Engineer: The target is acyl carrier protein from Actinomycetes: MQAIAERVSVLLSDQFKVKPETIASEVTLGKLSFDSLVLIELGLVLDKEFGVEIADGELTEQHTLDDLVQLLSAKGAAV

The starting antibody Fv is: VH: QVQLQQSGPRLVRPSQTLSLTCAISGDSITRSYIAWSWIRQSPSRGLEWLGRTLYHGQWINDYAVSVKSRITVNPDTSRNQFTLQLNSVTPEDTALYYCARDTFTESGIYTDYWGQGTLVTVSS VL: QSALTQPASVSGSPGQSITISCTGTSSNIGARDAVSWYQQHPDKAPKVLLYDVSKRPSGVSSRFSGSKSGNTASLTISGLQAEDQADYHCSSVDRSYKTVFGGGTKLTVL

The two are predicted to dock like this:
Amino acid sequence: MQAIAERVSVLLSDQFKVKPETIASEVTLGKLSFDSLVLIELGLVLDKEFGVEIADGELTEQHTLDDLVQLLSAKGAAV
Amino acid sequence: QVQLQQSGPRLVRPSQTLSLTCAISGDSITRSYIAWSWIRQSPSRGLEWLGRTLYHGQWINDYAVSVKSRITVNPDTSRNQFTLQLNSVTPEDTALYYCARDTFTESGIYTDYWGQGTLVTVSS
Amino acid sequence: QSALTQPASVSGSPGQSITISCTGTSSNIGARDAVSWYQQHPDKAPKVLLYDVSKRPSGVSSRFSGSKSGNTASLTISGLQAEDQADYHCSSVDRSYKTVFGGGTKLTVL
């Protein structure tokens, strides 16, 4: 959980240029300006990084960062 | 092997709607991380991306600002094809039109397959 | 008035290396590593040579290489061959995932 959360935070800041100070567990992807097209890219990045399969439309703007970490953990991600 | 086969009229009158169809073989229009674009080419403007449609849990359309008010790209899953409709054409819309397959990567989008091209002339 | 600026033409002799530049802005080339290059022979559709700045699709010769610095991307063709004579187009996506193209460069192999 904590290791997955840290890896996700690094991906958001490095790849997607999200300011580190805005990354918090209750912040939604929509609040971080992840629209439908950016979510497609995020799905590809998470698949590569965690070796998990993200189904089409599985990521939404309403997901919080905590929701995303829980999703990855449920798919067997280990960091 | 992916192939894109274009069809549609080659002559369109000013103020009418330009309509082209792209049939897909060797791939599905709903393939994950794939989008379907229309791109045109003219001597004066070079290559110009017009818009794309893609399925990612729902249908998403994205259009170039220059044509956004006039363009529609429609998927047809039952026929595995997609169409371009460009309204209110003028002679400046005369160009060689391509349909194309785009692939999303971790970094962006690129175009890996192109149709054969259709020269559309807008003239009285 | 293309979104990306390329030289109108370049030339080289067989066996030489040439470089084609593609200059954009901080909103496209500078914003992401998503530059692609397309080769177009006369009366043919474009064909992808490189994507994501420097990646080659299967079947594309290693003579084609790419790089980026700031807002400028470069295509380098080493060991020029007669069949390399063609038009070359650069492309990127902007921050809104809109695809943009350069004006194209005509390569002549002398």

Analyst: All structures and changes in binding here are computed, not measured.

Engineer: The first round is H:p.Tyr33Gln/H:p.Leu54Phe/H:p.Glu106Arg, numbering each chain sequentially, with H: for heavy, L: for light and target residues unprefixed. H:Tyr33 in CDR-H1 rests on Ile40 and Leu44, H:Leu54 in CDR-H2 grazes Leu37 and Ile40, and H:Glu106 in CDR-H3 lies against Val45 and Lys48. Do these swaps raise predicted binding?

Analyst: They don't; they lower it sharply, and no reliable pose emerges. All three positions face helical parts of the target, and their effects can't be separated here.

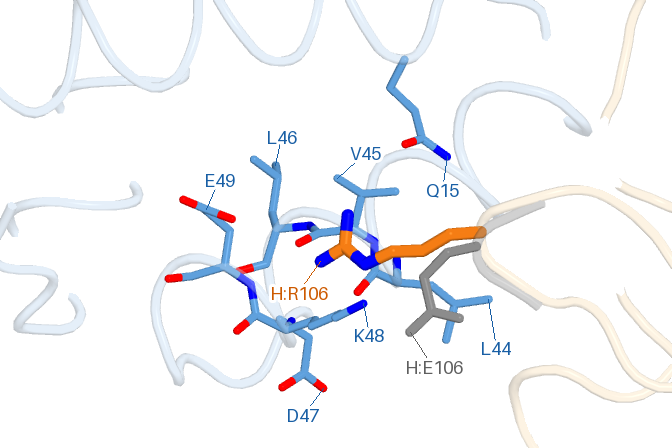
H:p.Glu106Arg is overlaid on the earlier pose, with the old side chain gray, the new one orange, and target residues including Leu44, Val45 and Lys48 blue. Only one of the repeated predictions is pictured each time, with dashes for its possible hydrogen bonds; the text goes by what most predictions agree on, which may be fewer bonds.

Engineer: H:p.Tyr33Asp changes only the ring lying on Ile40 and Leu44. Is binding predicted to be lost?

Analyst: Yes, predicted binding declines steeply, and the antibody can't be placed with confidence. A short, charged carboxylate is probably a poor substitute for an aromatic ring covering two hydrophobic side chains.

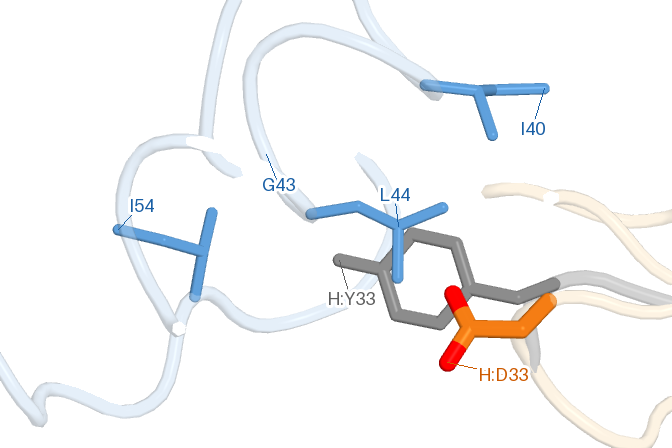
H:p.Tyr33Asp is overlaid on the earlier pose with target Ile40, Gly43, Leu44 and Ile54.

Engineer: Next is H:p.Thr30His/H:p.Tyr33Val/H:p.His56Val. H:Thr30 skims Asp56, H:Tyr33 covers Ile40 and Leu44, and H:His56 in CDR-H2 sits against Ile40 and Asp56. Is modelled binding diminished?

Analyst: Yes, greatly, with no dependable pose. Valine is hydrophobic but may lack the reach of the rings it replaces, though no single swap can be blamed. The starting design stays.

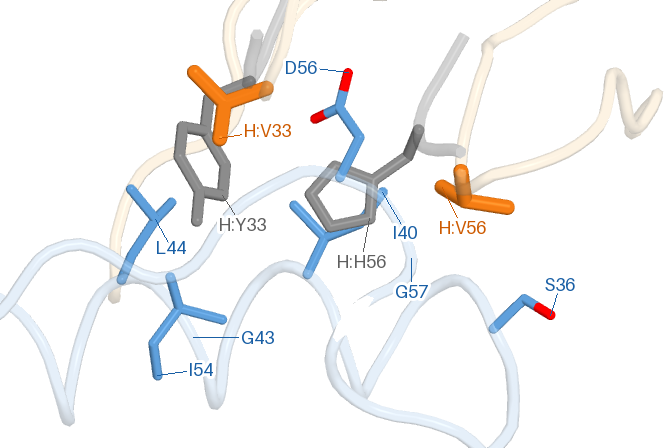
H:p.Tyr33Val/H:p.His56Val is shown with target residues including Ile40, Leu44 and Asp56.

Engineer: H:Thr105 in CDR-H3 only brushes Leu44. Estimate whether H:p.Thr105Tyr improves, impairs or maintains binding.

Analyst: It likely maintains it, and the swap isn't kept. Tyrosine also just brushes Leu44, which suggests room for a ring here but little for it to grip.

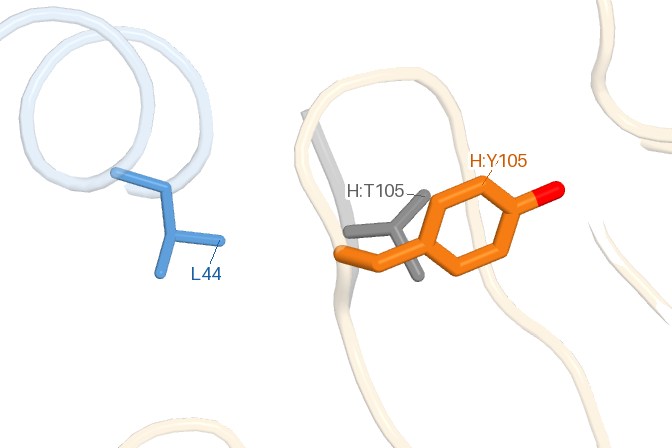
H:p.Thr105Tyr is shown with target Leu44.

Engineer: H:p.His56Arg replaces the imidazole against Ile40 and Asp56. True or false: relative to the best design so far, it would favor binding.

Analyst: False; it is predicted to disfavor binding, and the pose becomes uncertain. Arginine could in principle pair with Asp56, but a long, flexible chain may fit beside Ile40 less well than a compact ring.

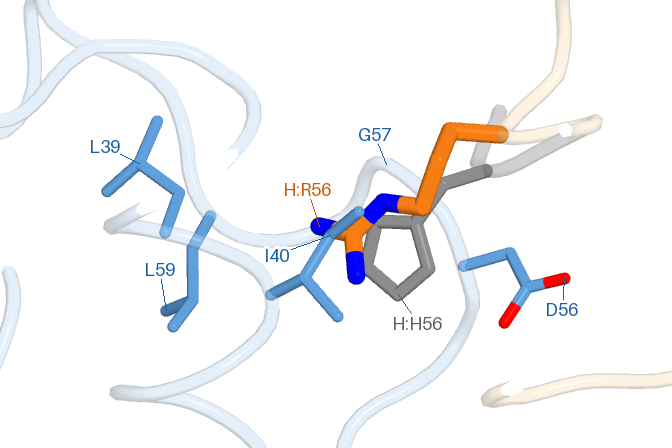
H:p.His56Arg is overlaid on the earlier pose near target Ile40, Asp56 and Gly57.

Engineer: L:Arg32 in CDR-L1 forms a salt bridge with Glu41. Is predicted binding lost with L:p.Arg32Phe?

Analyst: No, a gain is predicted, and this becomes the best design so far. The phenylalanine makes no steady target contact. Glu41 loses both the salt bridge and a hydrogen bond from L:Tyr97, but gains one from the backbone of H:Ser107. The salt bridge seems dispensable, although these contacts don't clearly explain the gain.

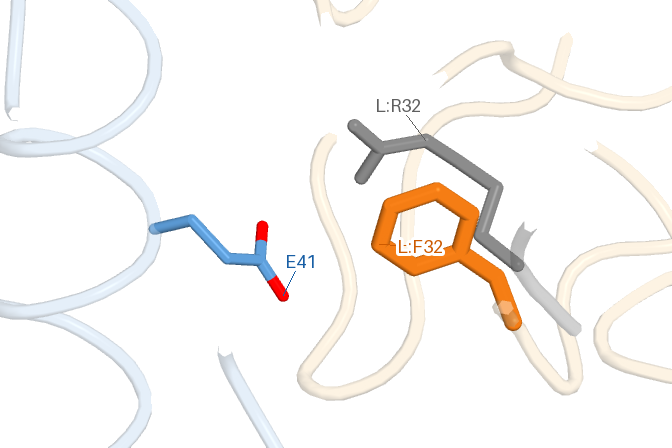
L:p.Arg32Phe is shown with target Glu41.

Engineer: In that design, H:Glu106 leans on Lys48 and its backbone hydrogen-bonds to Gln15. Is computed binding diminished in the H:p.Glu106Ser variant?

Analyst: No; it is enhanced in the prediction, and the swap is carried forward. Serine settles against Leu44 and Val45, and H:Phe104 now reaches Glu41, while the H:Ser107 bond to Glu41 goes. A small, neutral residue probably suits this hydrophobic stretch of helix better than a long, charged one.

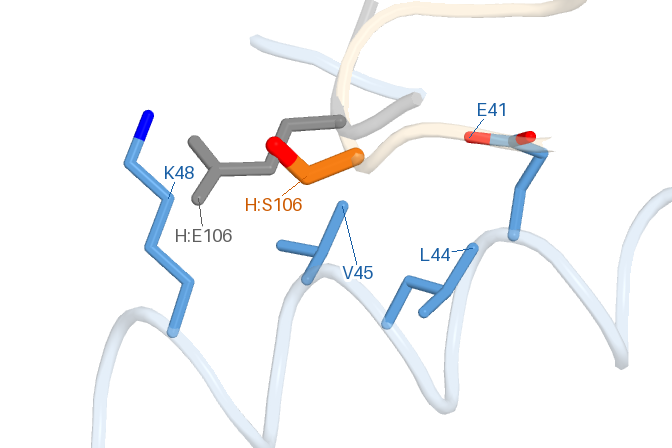
H:p.Glu106Ser is shown with target Glu41, Leu44, Val45 and Lys48.

Engineer: L:Arg95 in CDR-L3 has no consistent partner on the target. Estimate whether L:p.Arg95Leu improves, impairs or maintains binding.

Analyst: Binding is expected to hold about level, so the swap isn't adopted. Leucine grazes Lys17, and L:Ala31 gains packing and a backbone hydrogen bond there. Removing a positive charge may let that lysine approach, but no net benefit shows.

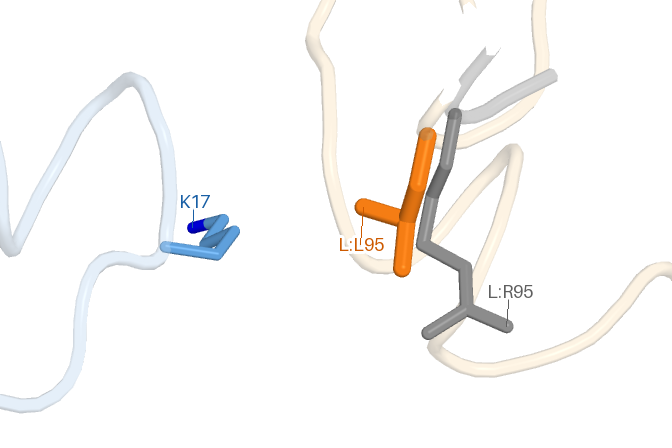
L:p.Arg95Leu is shown with target Lys17.

Engineer: In CDR-H2, H:Tyr55 skims Asp56, and H:Gly57 skims the target's Asp56 and Gly57. H:Ser106 rests on Leu44 and Val45. True or false: H:p.Tyr55Arg/H:p.Gly57Ala/H:p.Ser106Lys would favor binding.

Analyst: False; it is predicted to disfavor binding strongly. H:Arg55 stays marginal, H:Ala57 meets Asp56, and H:Lys106 trades the helix packing for a backbone hydrogen bond to Gln15. H:Phe104 leaves Glu41, though H:Leu54, H:His56 and H:Ser107 gain contacts. Placing a lysine near Lys48 is a plausible cost, but this round doesn't isolate it.

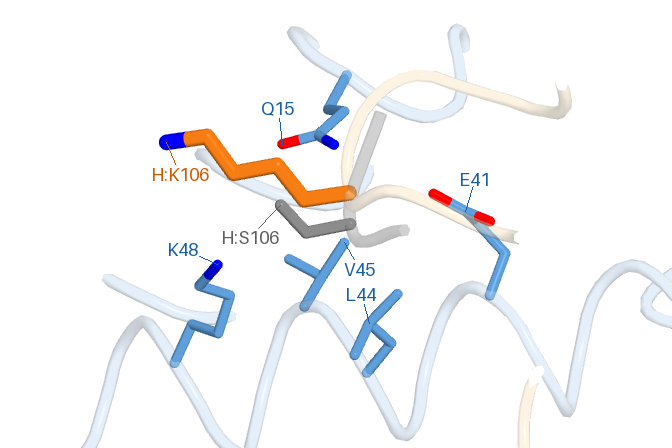
H:p.Ser106Lys is shown with target Gln15, Glu41, Leu44, Val45 and Lys48.

Engineer: H:His56 still sits against Ile40 and Asp56. Say whether H:p.His56Asn raises predicted binding.

Analyst: It doesn't; it lowers it. Yet asparagine keeps both contacts and adds hydrogen bonds to Asp56 and the backbone of target Gly57, while H:Leu54 closes on Leu37 and Ile40. The contacts don't account for the decline. Perhaps the histidine ring fills this site in a way that neither asparagine nor arginine matches.

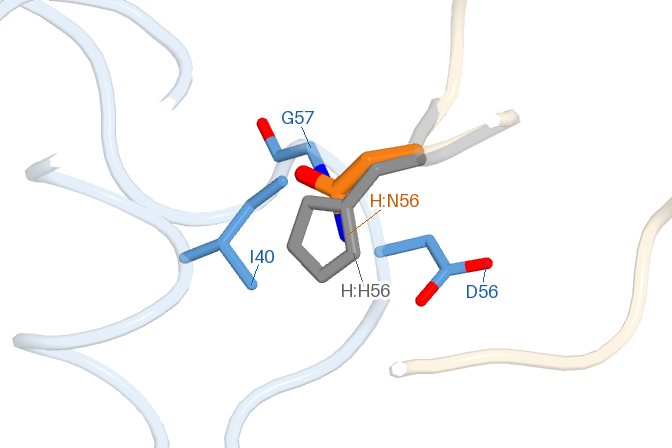
H:p.His56Asn is shown with target Ile40, Asp56 and Gly57.

Engineer: H:p.Gly57Asn/H:p.Ser107Lys/L:p.Ser96Ile changes residues with only glancing contacts: H:Gly57 with target Asp56 and Gly57, H:Ser107 with Glu41, and L:Ser96 with Leu37. Is binding expected to be lost?

Analyst: Yes, predicted binding falls a long way, with no trustworthy pose. Each swap enlarges a small residue close to the target, so crowding is possible, but which one matters is unresolved.

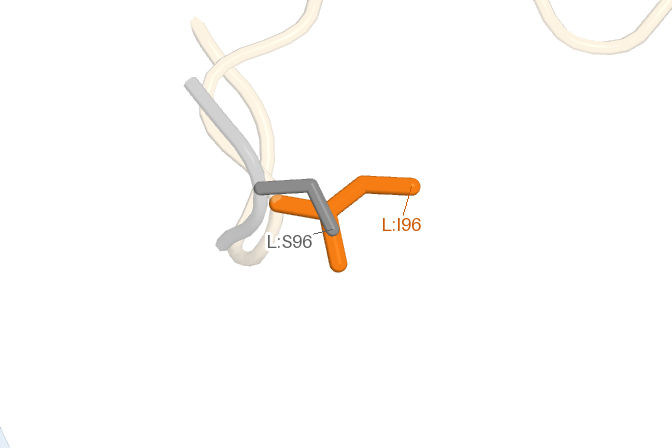
L:p.Ser96Ile is overlaid on the earlier pose, with no target residue near enough to draw.

Engineer: L:Tyr97 in CDR-L3 lies against Val38 and Glu41. Is modelled binding diminished with L:p.Tyr97Leu?

Analyst: No, it is about the same, and the best design so far stands. Leucine contacts Leu37 and Val38. H:Leu54 gains Leu37 and Ile40, H:Ser106 exchanges its Leu44 contact for a backbone bond to Gln15, and H:Phe104 loses Glu41. An aliphatic side chain apparently serves this patch as well as an aromatic one.

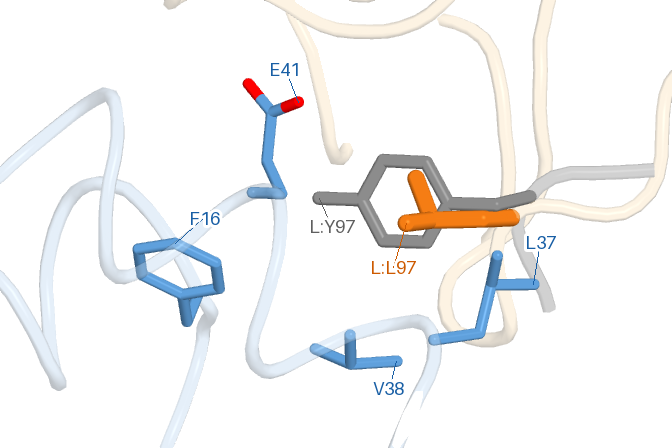
L:p.Tyr97Leu is shown with target Phe16, Leu37, Val38 and Glu41.

Engineer: H:Tyr55 scarcely reaches Asp56. Estimate whether H:p.Tyr55Ala improves, impairs or maintains binding.

Analyst: It likely maintains it, and the tyrosine stays. Alanine has the same faint contact with Asp56, so the ring probably contributes little to the interface.

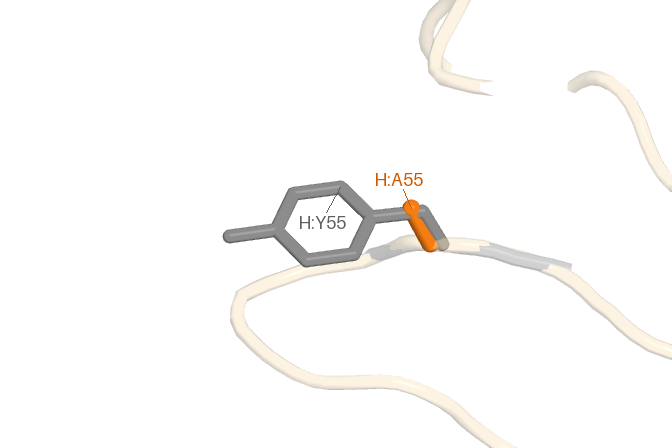
H:p.Tyr55Ala is shown with no target residue near enough to draw.

Engineer: H:Gly57 grazes target Asp56 and Gly57, L:Arg95 has no steady partner, and L:Tyr97 rests on Val38 and Glu41. True or false: H:p.Gly57Thr/L:p.Arg95Leu/L:p.Tyr97Leu would favor binding.

Analyst: True, by prediction, and all three are carried forward. H:Thr57 presses on Asp56, L:Leu95 on Lys17, and L:Leu97 on Leu37, Val38 and Glu41. H:Tyr33 gains a hydrogen bond to Asp56, H:Leu54 meets Leu37 and H:Ser106 meets Lys48, while H:Phe104 leaves Glu41. Each leucine swap is neutral alone and the threonine is never tried alone, so the gain could come from the threonine or from closer packing by the combination.

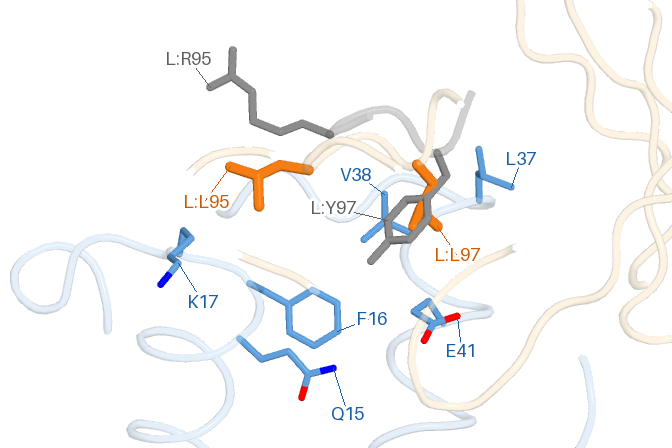
L:p.Arg95Leu/L:p.Tyr97Leu is shown with target residues including Lys17, Leu37, Val38 and Glu41.

Engineer: H:Ser106 now nestles against Leu44 and Lys48. Say whether H:p.Ser106Arg raises computed binding.

Analyst: It doesn't; the prediction drops sharply. The arginine forms a salt bridge with Glu61, elsewhere on the target, and H:Ser32 loses its hydrogen bond to Asp56. This suggests that a long cation fits so poorly beside Leu44 and Lys48 that the pose shifts. The earlier losses in variants with arginine or lysine here are consistent with that.

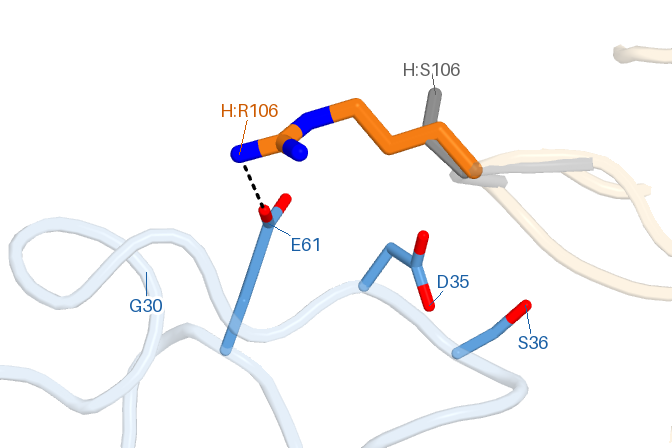
H:p.Ser106Arg is shown with the old binder laid onto the new pose, alongside target Gly30, Asp35, Ser36 and Glu61.

Engineer: H:Leu54 contacts Leu37, H:Thr105 brushes Glu41 and Leu44, and L:Leu95 lies along Lys17. Is predicted binding lost with H:p.Leu54Lys/H:p.Thr105Ile/L:p.Leu95Phe?

Analyst: Yes, it declines heavily, and no pose is reliable enough to read. A charge against hydrophobic Leu37 may be costly, but the other two swaps can't be cleared.

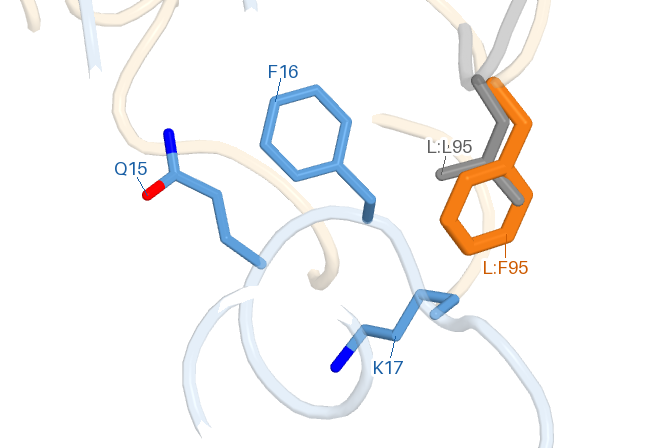
L:p.Leu95Phe is overlaid on the earlier pose with target Gln15, Phe16 and Lys17.

Engineer: Which design is best overall?

Analyst: The one carrying H:p.Gly57Thr/H:p.Glu106Ser/L:p.Arg32Phe/L:p.Arg95Leu/L:p.Tyr97Leu. It is predicted to bind far better than the start, with a confidently modelled interface. Its sequence is: VH: QVQLQQSGPRLVRPSQTLSLTCAISGDSITRSYIAWSWIRQSPSRGLEWLGRTLYHTQWINDYAVSVKSRITVNPDTSRNQFTLQLNSVTPEDTALYYCARDTFTSSGIYTDYWGQGTLVTVSS VL: QSALTQPASVSGSPGQSITISCTGTSSNIGAFDAVSWYQQHPDKAPKVLLYDVSKRPSGVSSRFSGSKSGNTASLTISGLQAEDQADYHCSSVDLSLKTVFGGGTKLTVL

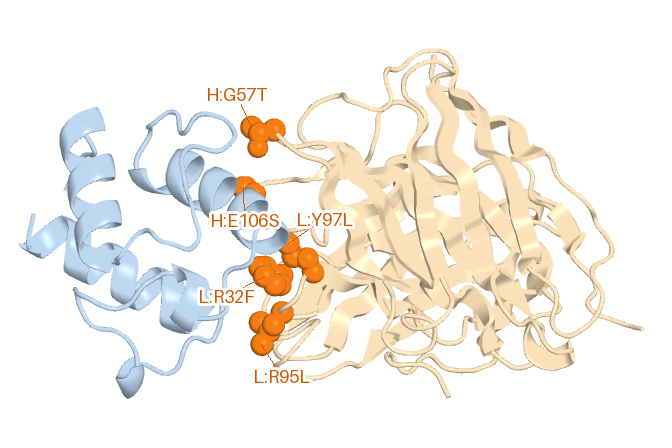
The whole final complex is shown with the target pale blue, the binder pale orange, and side chains that differ from the start as orange spheres.

Engineer: What does this target want from a binder?

Analyst: The predictions favor hydrophobic cover for the helical face formed by Leu37, Val38, Ile40 and Leu44. H:Tyr33 covers Ile40 and Leu44, H:Phe104 covers Leu37 and Ile40, H:Leu54 meets Leu37, and L:Leu97 spans Leu37, Val38 and Glu41, where tyrosine also serves. H:Ile60 on Ser36 and framework H:Asp62 on Leu37 extend that footprint, though, like H:Phe104, they are never varied.

Around target Asp56, the favored design offers hydrogen bonds from H:Ser32 and H:Tyr33, with packing from H:His56 and H:Thr57. Glu41 is met by the backbone of H:Ser107 and H:Gly108, without a salt bridge. Beside Leu44 and Lys48, small, neutral H:Ser106 fares best. On the light chain, nonpolar residues line the remaining patch, with L:Phe32 ending up on Gln15 and Phe16, and L:Ala31 and L:Leu95 on Lys17.

The predictions disfavor trading H:Tyr33 for an acid, H:His56 for arginine or asparagine, and H:Ser106 for a long positive side chain. They also caution against judging a swap by its new hydrogen bonds or salt bridges, since both appear in variants predicted to bind less well.